# Shaping a nanobody against quinol monooxygenase YgiN

Our target was quinol monooxygenase YgiN from Actinomycetes: MTDGPSSEVLRVVATIPITAEGVAAAGAALAALAAASERDEEGCVGYEVFESTSAPGTFVTIEAWRSVDDMNAHMSTPHVAEAFGVLGPLLAGELGLHTLKPLA

Our starting binder was this nanobody: EVQLVESGGGLVQPGGSLRLSCAASGRLFSSLSLAWYRQAPGKGRELVAGINYGRGTGYADSVKGRFTISRDNAKNTLYLQMNSLRPEDTAVYYCAASRKYSPDLLKLPESQFDYWGQGTLVTVSS

This is the structural model for those sequences.
Amino acid sequence: MTDGPSSEVLRVVATIPITAEGVAAAGAALAALAAASERDEEGCVGYEVFESTSAPGTFVTIEAWRSVDDMNAHMSTPHVAEAFGVLGPLLAGELGLHTLKPLA
Amino acid sequence: EVQLVESGGGLVQPGGSLRLSCAASGRLFSSLSLAWYRQAPGKGRELVAGINYGRGTGYADSVKGRFTISRDNAKNTLYLQMNSLRPEDTAVYYCAASRKYSPDLLKLPESQFDYWGQGTLVTVSS
């Protein structure tokens, strides 16, 4: 019998390295993305955006989705397409997207 | 691990249309960048179209205006709508997937696509 809280929740982390010139625009785009995700998607359990203090210019999202299907639906929304349209040209390095499995 | 299976190939006359499908399994589909490649007889494999997981698209010059790539994340399926087909479009068409994001998939090297289907044959012949 599994006792873990929210074991069905899909957790996602994205790492988004941005050019120095792009930081203000990327921050605004990610804030809008987070707000739209939490406002418009019932499957969004949480959507937080951060800028790394150890790697300035790298943004990090910490996300929780009710299910895999809800994450798939999220990636099909106009607000995600809009965010990637802003972020893509501003990337200073490889974008990382990690879906997570709890280990303990 | 991702498994990709293409379908929809066949024989078609010049000027005709086909829609290719690629069914995916084994990983979160919406987090994959996807592409169609083709290999004509006696030729190297070439990129036809790509779609990243932000849904940005790119097309080889030889197919622009005639082919449309799309994805359906709910069905884990990639599509290629091919219109105004020409004999030079004759090839085996491959579905390919990458875990990497690129705003321009035409610049993502073939070596960054880790998952490939078996291919589906398209023959355009009068």
């Amino acid at each position: 019998m599994t006792d873990g809280p929210s074991s069905e929740v899909l957790r996602v982390v994205a790492t988004i390295p941005i050019t120095a010139e792009g930081v203000a625009a990327a921050g605004a785009a990610l804030a809008a993305l987070a707000a739209a995700s939490e406002r418009d998607e019932e499957g969004c359990v949480g959507y937080e955006v951060f800028e790394s203090t150890s790697a300035p210019g790298t943004f990090v999202t910490i996300e929780a989705w009710r299910s895999v299907d809800d994450m798939n639906a999220h990636m099909s929304t106009p607000h995600v397409a809009e965010a990637f349209g802003v972020l893509g040209p501003l990337l200073a390095g490889e974008l990382g997207l990690h879906t997570l499995k709890p280990l303990a | 691990e991702v498994q990709l299976v293409e379908s929809g190939g066949g024989l078609v006359q010049p000027g005709g249309s086909l829609r290719l499908s690629c069914a995916a399994s084994g990983r979160l589909f919406s987090s994959l960048s996807l592409a169609w490649y083709r290999q004509a007889p006696g030729k190297g494999r070439e990129l036809v179209a790509g779609i990243n997981y932000g849904r940005g698209t790119g097309y080889a010059d030889s197919v622009k205006g005639r082919f449309t790539i799309s994805r359906d994340n709910a069905k884990n399926t990639l599509y290629l709508q091919m219109n105004s087909l020409r004999p030079e479009d004759t090839a085996v068409y491959y579905c390919a997937a990458s875990r990497k994001y690129s705003p321009d998939l035409l610049k993502l090297p073939e070596s960054q696509f880790d998952y490939w289907g078996q291919g589906t044959l398209v023959t355009v012949s009068s």

Every structure and outcome here was predicted by computation, and none was measured. Residues are numbered sequentially along each chain, without an antibody numbering scheme.

The site was largely hydrophobic, with a few polar footholds. Of the nanobody's binding loops, CDR1 lay against target Val68, Asn72, Met75 and Thr99. CDR2 covered target Met75, Ser76, Phe84 and Leu97, while CDR3 reached target Phe84, Gly88, Leu91, Glu94 and Leu95. From the binder's framework, Asn73 hydrogen-bonded to target Ser76.

All mutations were in the binder, and each variant was built on the best design so far and compared with it.

## 1. Tyr53Ser + Lys100Asp

Binder Tyr53 rested on target Met75, Phe84 and Leu97, and binder Lys100 formed a salt bridge with target Glu94. The variant ranked far lower, and no reliable binding pose emerged. Serine probably left hydrophobic surface uncovered, while aspartate would have set one negative charge against another.

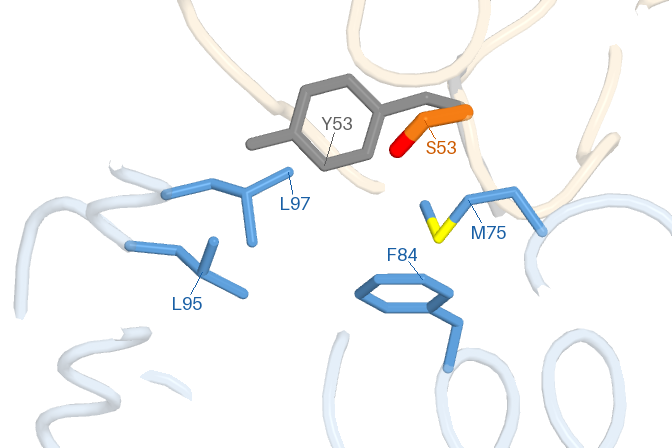
Tyr53Ser laid onto the earlier pose, with the old side chain gray, the new one orange, and target Met75, Phe84 and Leu97 blue. The close-ups each come from a single predicted structure, whose polar contacts are dashed; only those that persist from model to model count as bonds in the text.

## 2. Phe29Val + Gly54Ala

Binder Phe29 only grazed target Asn72, and binder Gly54 brushed target Ala81 and Phe84. This pair was predicted to be severely damaging, leaving the nanobody without a convincing placement. Such light contacts did not explain that, though either residue may have supported its loop's shape.

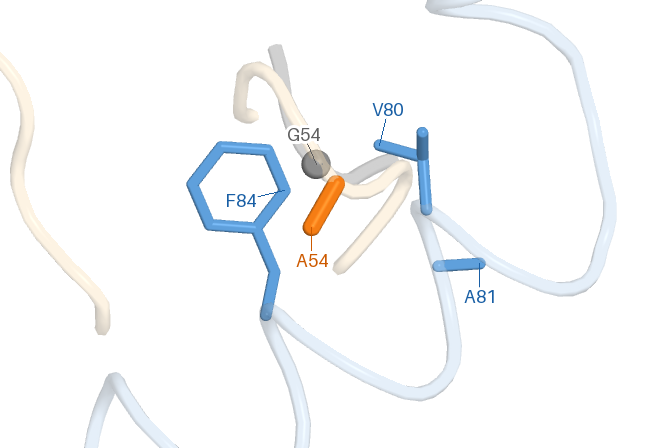
Gly54Ala laid onto the earlier pose, beside target Val80, Ala81 and Phe84.

## 3. Leu28Pro + Ser30Asn

In CDR1, Leu28 lay against target Val68 and Thr99, while Ser30 hydrogen-bonded to target Asn72 and touched Met75. The variant ranked much lower, with no dependable pose. Proline may have distorted the loop, or asparagine may have been too long for serine's hydrogen bond.

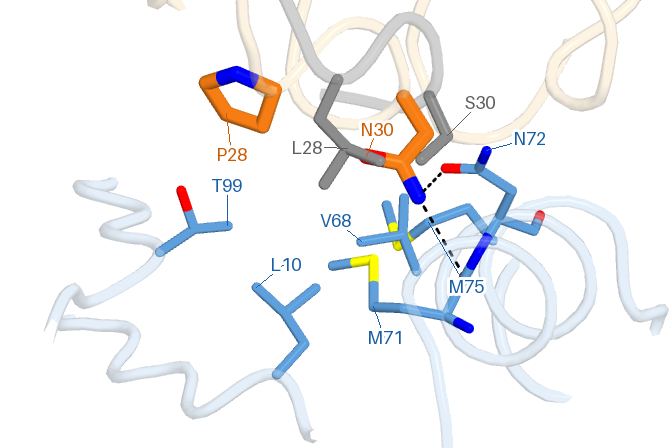
Leu28Pro + Ser30Asn near target Val68, Asn72, Met75 and Thr99.

## 4. Arg55Val + Tyr101Ile

Binder Arg55 hydrogen-bonded to the target backbone at Ser76 and Thr77, and binder Tyr101 sat among target Phe84, Leu91 and Leu95. The mutations were predicted to be heavily damaging, and the pose became uncertain. Isoleucine perhaps fitted poorly where a broad ring had been, although valine's share could not be separated.

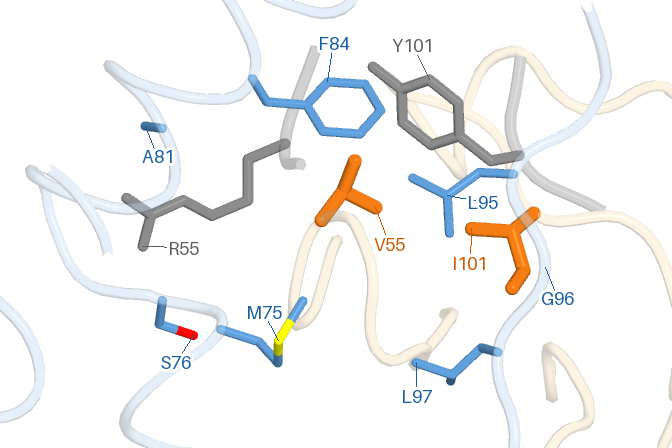
Arg55Val + Tyr101Ile with target Ser76, Phe84 and Leu95.

## 5. Tyr53Phe + Gly54Met

In CDR2, Tyr53 covered target Met75, Phe84 and Leu97, and its neighbour Gly54 skimmed target Ala81 and Phe84. The variant ranked far lower and could not be placed reliably. Phenylalanine removed only a hydroxyl, so suspicion fell more on methionine, which added a long side chain where there had been none.

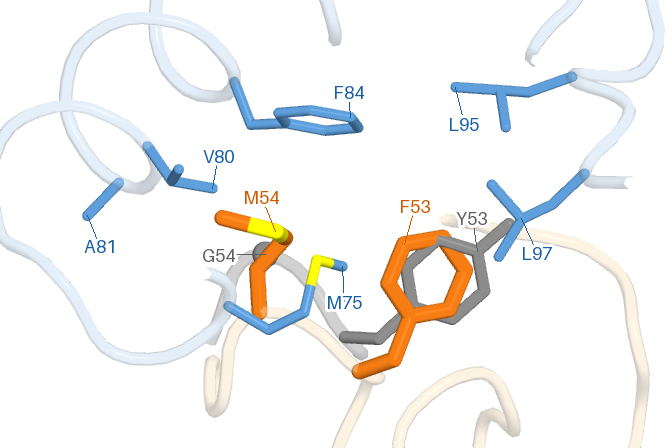
Tyr53Phe + Gly54Met beside target Met75, Ala81, Phe84 and Leu97.

## 6. Ser31Phe + Arg55Leu

Binder Ser31 scarcely reached target Leu97, while binder Arg55 bonded to the backbone of target Ser76 and Thr77. The pair was predicted to be advantageous and became the best design so far.

The new Phe31 nestled against target Val12, Met71, Met75, Leu97 and Thr99. Binder Leu55 gave up the hydrogen bonds and merely brushed target Met75 and Ala81. Burying that hydrophobic patch plausibly outweighed the lost polar contacts.

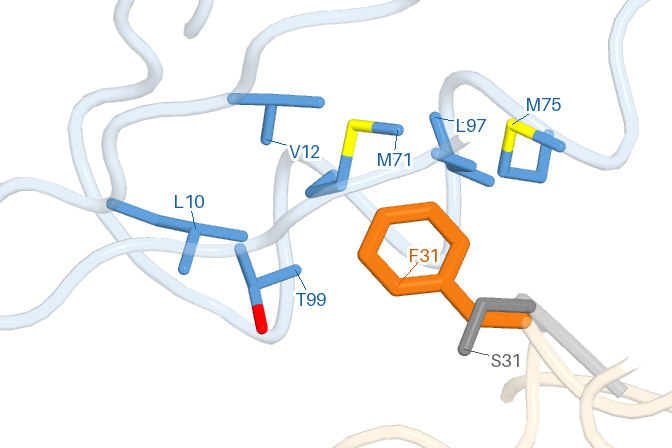
Ser31Phe among target Val12, Met71, Met75, Leu97 and Thr99.

## 7. Leu28Thr + Phe29Met

Binder Leu28 now leaned on target Thr99, and binder Phe29 still grazed target Asn72. Replacing them was predicted to be strongly damaging, with no trustworthy pose. As in variants 2 and 3, disturbing these residues may have unsettled CDR1.

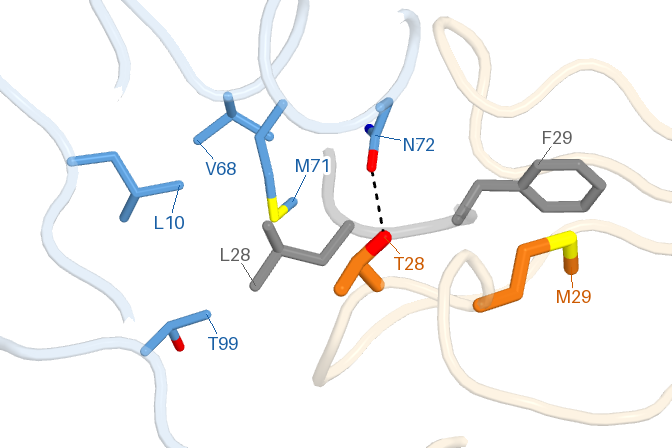
Leu28Thr + Phe29Met near target Val68, Asn72 and Thr99.

## 8. Tyr53Ile + Leu55Phe

Binder Tyr53 contacted target Met75, Phe84 and Leu97, whereas binder Leu55 made only glancing contact with target Met75 and Ala81. The variant ranked higher, and both mutations were carried forward.

In CDR2, Ile53 kept target Met75 and Phe84, and Phe55 settled against target Ser76. With binder Phe31 already covering target Leu97, a compact hydrophobic residue may have sufficed at 53, while the ring at 55 probably added useful packing.

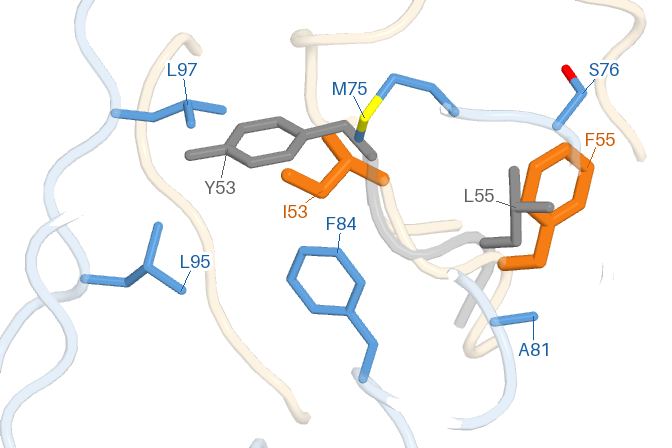
Tyr53Ile + Leu55Phe with target Met75, Ser76, Phe84 and Leu97.

## 9. Phe31Leu + Tyr101Phe

Binder Phe31 spanned target Val12, Met71, Met75, Leu97 and Thr99, and binder Tyr101 met target Phe84, Leu91 and Leu95. The variant ranked higher and took over as the best design so far.

Binder Leu31 retained target Met71, Met75 and Leu97, and binder Phe101 kept tyrosine's partners. The gain therefore came without new contacts. Leucine may have fitted more comfortably, or dropping the hydroxyl may have suited the ring's oily surroundings.

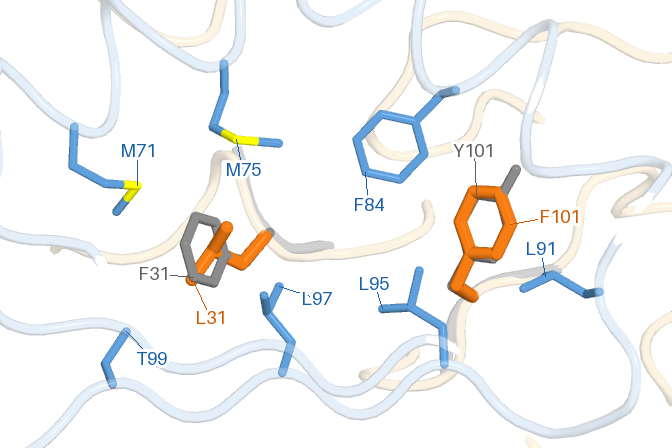
Phe31Leu + Tyr101Phe among target Met71, Met75, Phe84, Leu91, Leu95 and Leu97.

## 10. Ser33Ala + Phe55Gly

Binder Ser33 had no lasting contact with the target, while binder Phe55 rested on target Ser76. The variant ranked lower. Neither new residue engaged the target steadily, so losing the ring's packing was the simplest explanation.

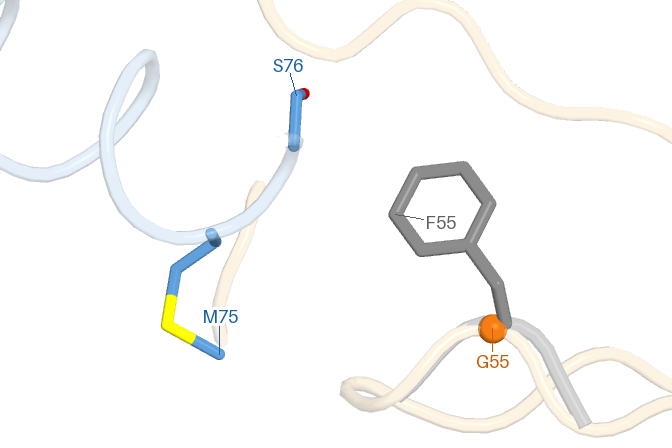
Phe55Gly beside target Met75 and Ser76.

## 11. Arg27Gln + Phe101Met

Binder Arg27 lay along target Val68, its backbone hydrogen-bonding to target Asn72, and binder Phe101 contacted target Phe84, Leu91 and Leu95. The pair was predicted to be severely damaging.

Binder Gln27 kept the packing but lost the hydrogen bond. Binder Met101 touched target Leu95 and Leu97, leaving Phe84 and Leu91. Binder Asn52 picked up target Phe84, apparently without making up for those losses.

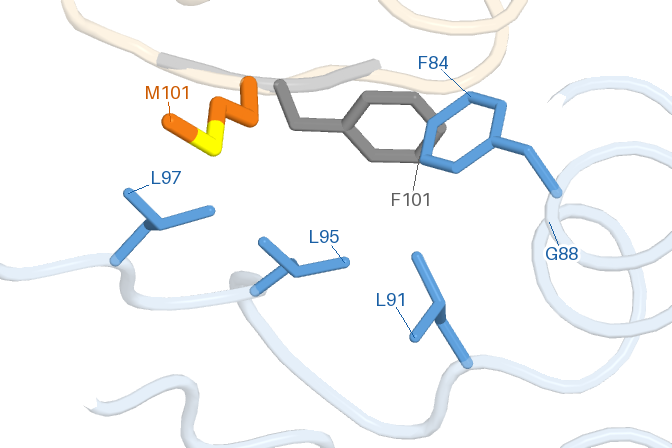
Phe101Met with target Phe84, Leu91, Leu95 and Leu97.

## 12. Ile53Leu + Phe101Leu

Binder Ile53 touched target Met75 and Phe84, while binder Phe101 bridged target Phe84, Leu91 and Leu95. The variant ranked far lower.

Binder Leu53 kept the same partners, but Leu101 shifted to target Leu95 and Leu97, and binder Pro103 now met target Leu91. This echoed methionine's behaviour, suggesting that position 101 needed an aromatic shape as well as hydrophobicity.

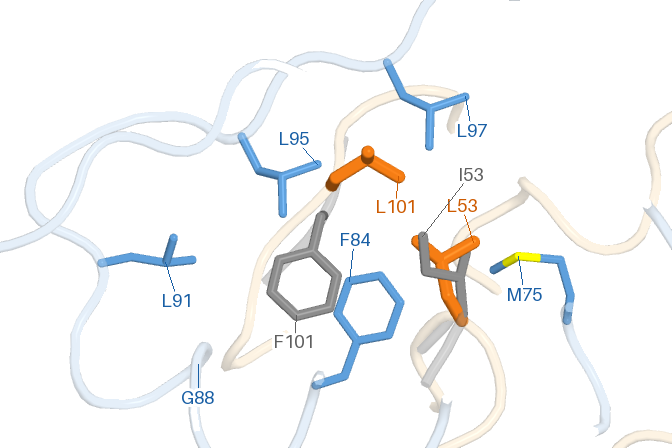
Ile53Leu + Phe101Leu near target Met75, Phe84, Leu91, Leu95 and Leu97.

## 13. Ser30Glu + Gly54Ile

Binder Ser30 hydrogen-bonded to target Asn72, and binder Gly54 just reached target Ala81 and Phe84. The mutations were predicted to be highly damaging, and no clear pose remained. Both put larger side chains close to the target, so crowding was a likely cause.

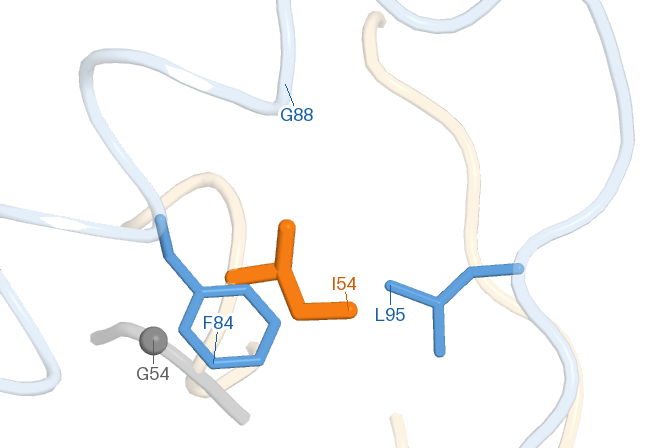
Gly54Ile laid onto the earlier pose, with target Phe84, Gly88 and Leu95.

## 14. Leu31Ile + Gly54Ser

Binder Leu31 sat against target Met71, Met75 and Leu97, and binder Gly54 skimmed target Ala81 and Phe84. The variant ranked much lower, its placement unresolved. Isoleucine's branching might have mattered, but the recurring pattern suggested that position 54 resisted even a small side chain.

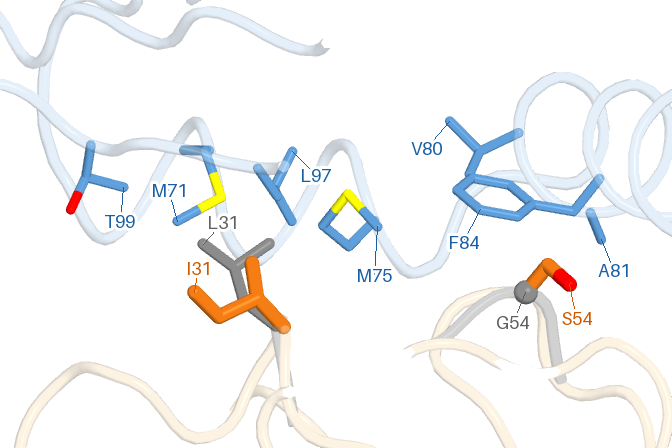
Leu31Ile + Gly54Ser laid onto the earlier pose, near target Met71, Met75, Ala81 and Phe84.

## 15. Arg27Trp + Phe55Tyr

Binder Arg27 engaged target Val68 and Asn72, and binder Phe55 leaned on target Ser76. The pair was predicted to be damaging. Binder Tyr55 added a hydrogen bond to that serine, but binder Trp27 only grazed target Thr99. The losses at 27 probably outweighed the new bond.

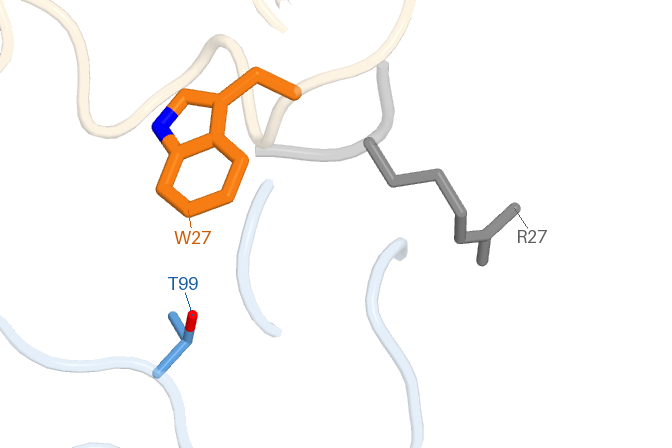
Arg27Trp beside target Thr99, with the old binder laid onto the new pose.

## 16. Arg27Leu + Leu31Met

In CDR1, Arg27 met target Val68 and Asn72, while Leu31 covered target Met71, Met75 and Leu97. The variant ranked lower.

Binder Met31 gained target Val12 and Thr99 but lost Met75, and binder Phe101 added target Gly88. Binder Leu27, however, held no steady contact, which may have cost more than the extra packing returned.

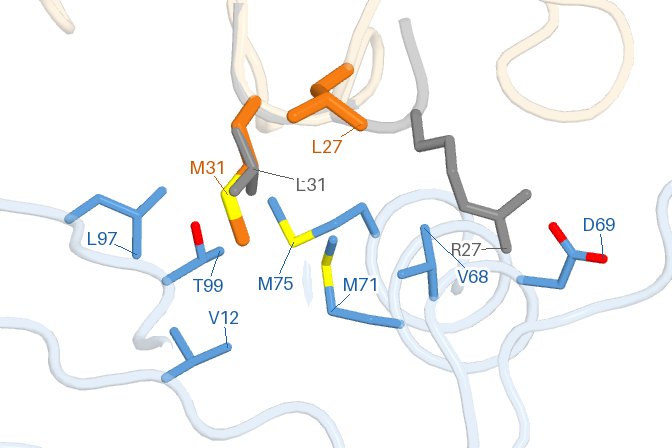
Arg27Leu + Leu31Met with target Val12, Val68, Met71, Met75 and Leu97.

## 17. Leu31Asp + Lys100Asp

Binder Leu31 lay among target Met71, Met75 and Leu97, and binder Lys100 paired with target Glu94. The mutations were predicted to be severely damaging, with no credible pose. Either could have been responsible, since one aspartate would have faced a hydrophobic patch and the other a like charge.

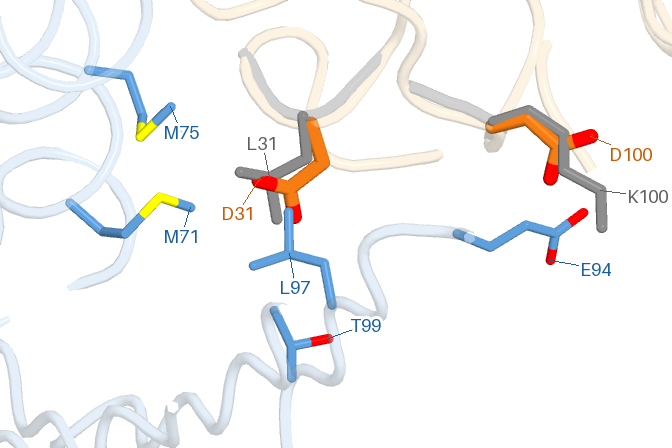
Leu31Asp + Lys100Asp laid onto the earlier pose, near target Met71, Met75, Glu94 and Leu97.

## 18. Arg27Trp + Leu31Phe

Binder Arg27 touched target Val68 and bonded to Asn72, while binder Leu31 contacted target Met71, Met75 and Leu97. The variant ranked lower.

Binder Trp27 lay against target Val68 and Thr99, binder Phe31 also reached that threonine, and binder Phe101 added target Gly88. Broader packing apparently did not compensate for the missing backbone hydrogen bond.

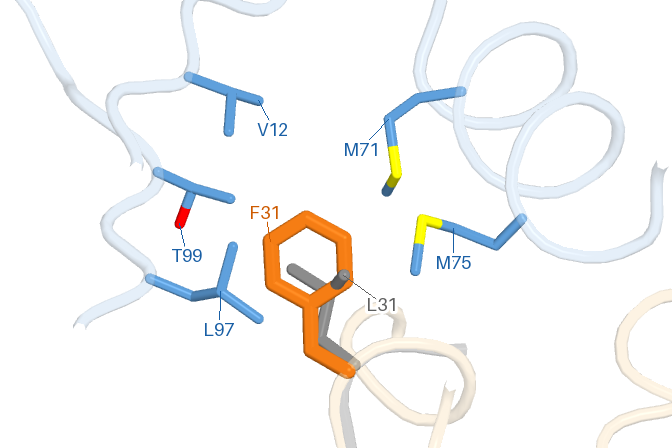
Leu31Phe among target Val12, Met71, Met75, Leu97 and Thr99.

## 19. Arg27Tyr + Gly54Asp

Binder Arg27 contacted target Val68 and Asn72, and binder Gly54 brushed target Ala81 and Phe84. The variant ranked far lower and had no reliable pose. Other replacements at 27 had preserved a pose, which made aspartate at 54 the likelier cause.

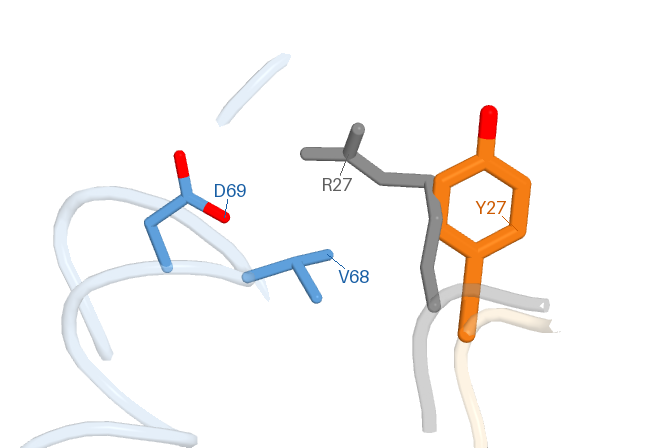
Arg27Tyr laid onto the earlier pose, beside target Val68 and Asp69.

## The overall best design

Variant 9 finished on top and ranked far higher than the start, differing from it by Ser31Leu + Tyr53Ile + Arg55Phe + Tyr101Phe.

Its sequence was: EVQLVESGGGLVQPGGSLRLSCAASGRLFSLLSLAWYRQAPGKGRELVAGINIGFGTGYADSVKGRFTISRDNAKNTLYLQMNSLRPEDTAVYYCAASRKFSPDLLKLPESQFDYWGQGTLVTVSS

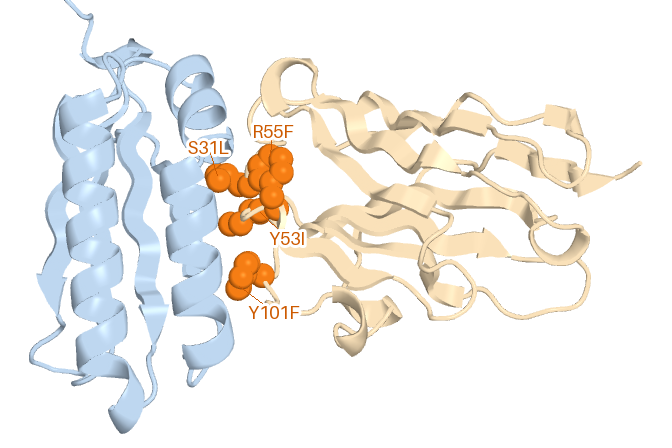
The whole final complex, with the target pale blue, the binder pale orange and side chains that differ from the start as orange spheres.

So what did this target want from a binder? Mutations always came in pairs, so each preference was an inference. The predictions favored a well-fitted hydrophobic centre. That meant leucine at binder position 31 against target Met71, Met75 and Leu97, isoleucine at 53 against target Met75 and Phe84, and an aromatic ring at 101 across target Phe84, Leu91 and Leu95.

Around that centre, they favored binder Phe55 and Asn73 at target Ser76, hydrogen bonds from binder Ser30 and the Arg27 backbone to target Asn72, and a positive binder Lys100 opposite target Glu94. Binder Leu28 and Phe29 also seemed best left alone.

The predictions argued against negative charge at binder positions 31 and 100, non-aromatic residues at 101, and trading Arg27 for a hydrophobic side chain. They also favored keeping binder Gly54. It hardly touched the target, yet every variant that replaced it lost its predicted pose.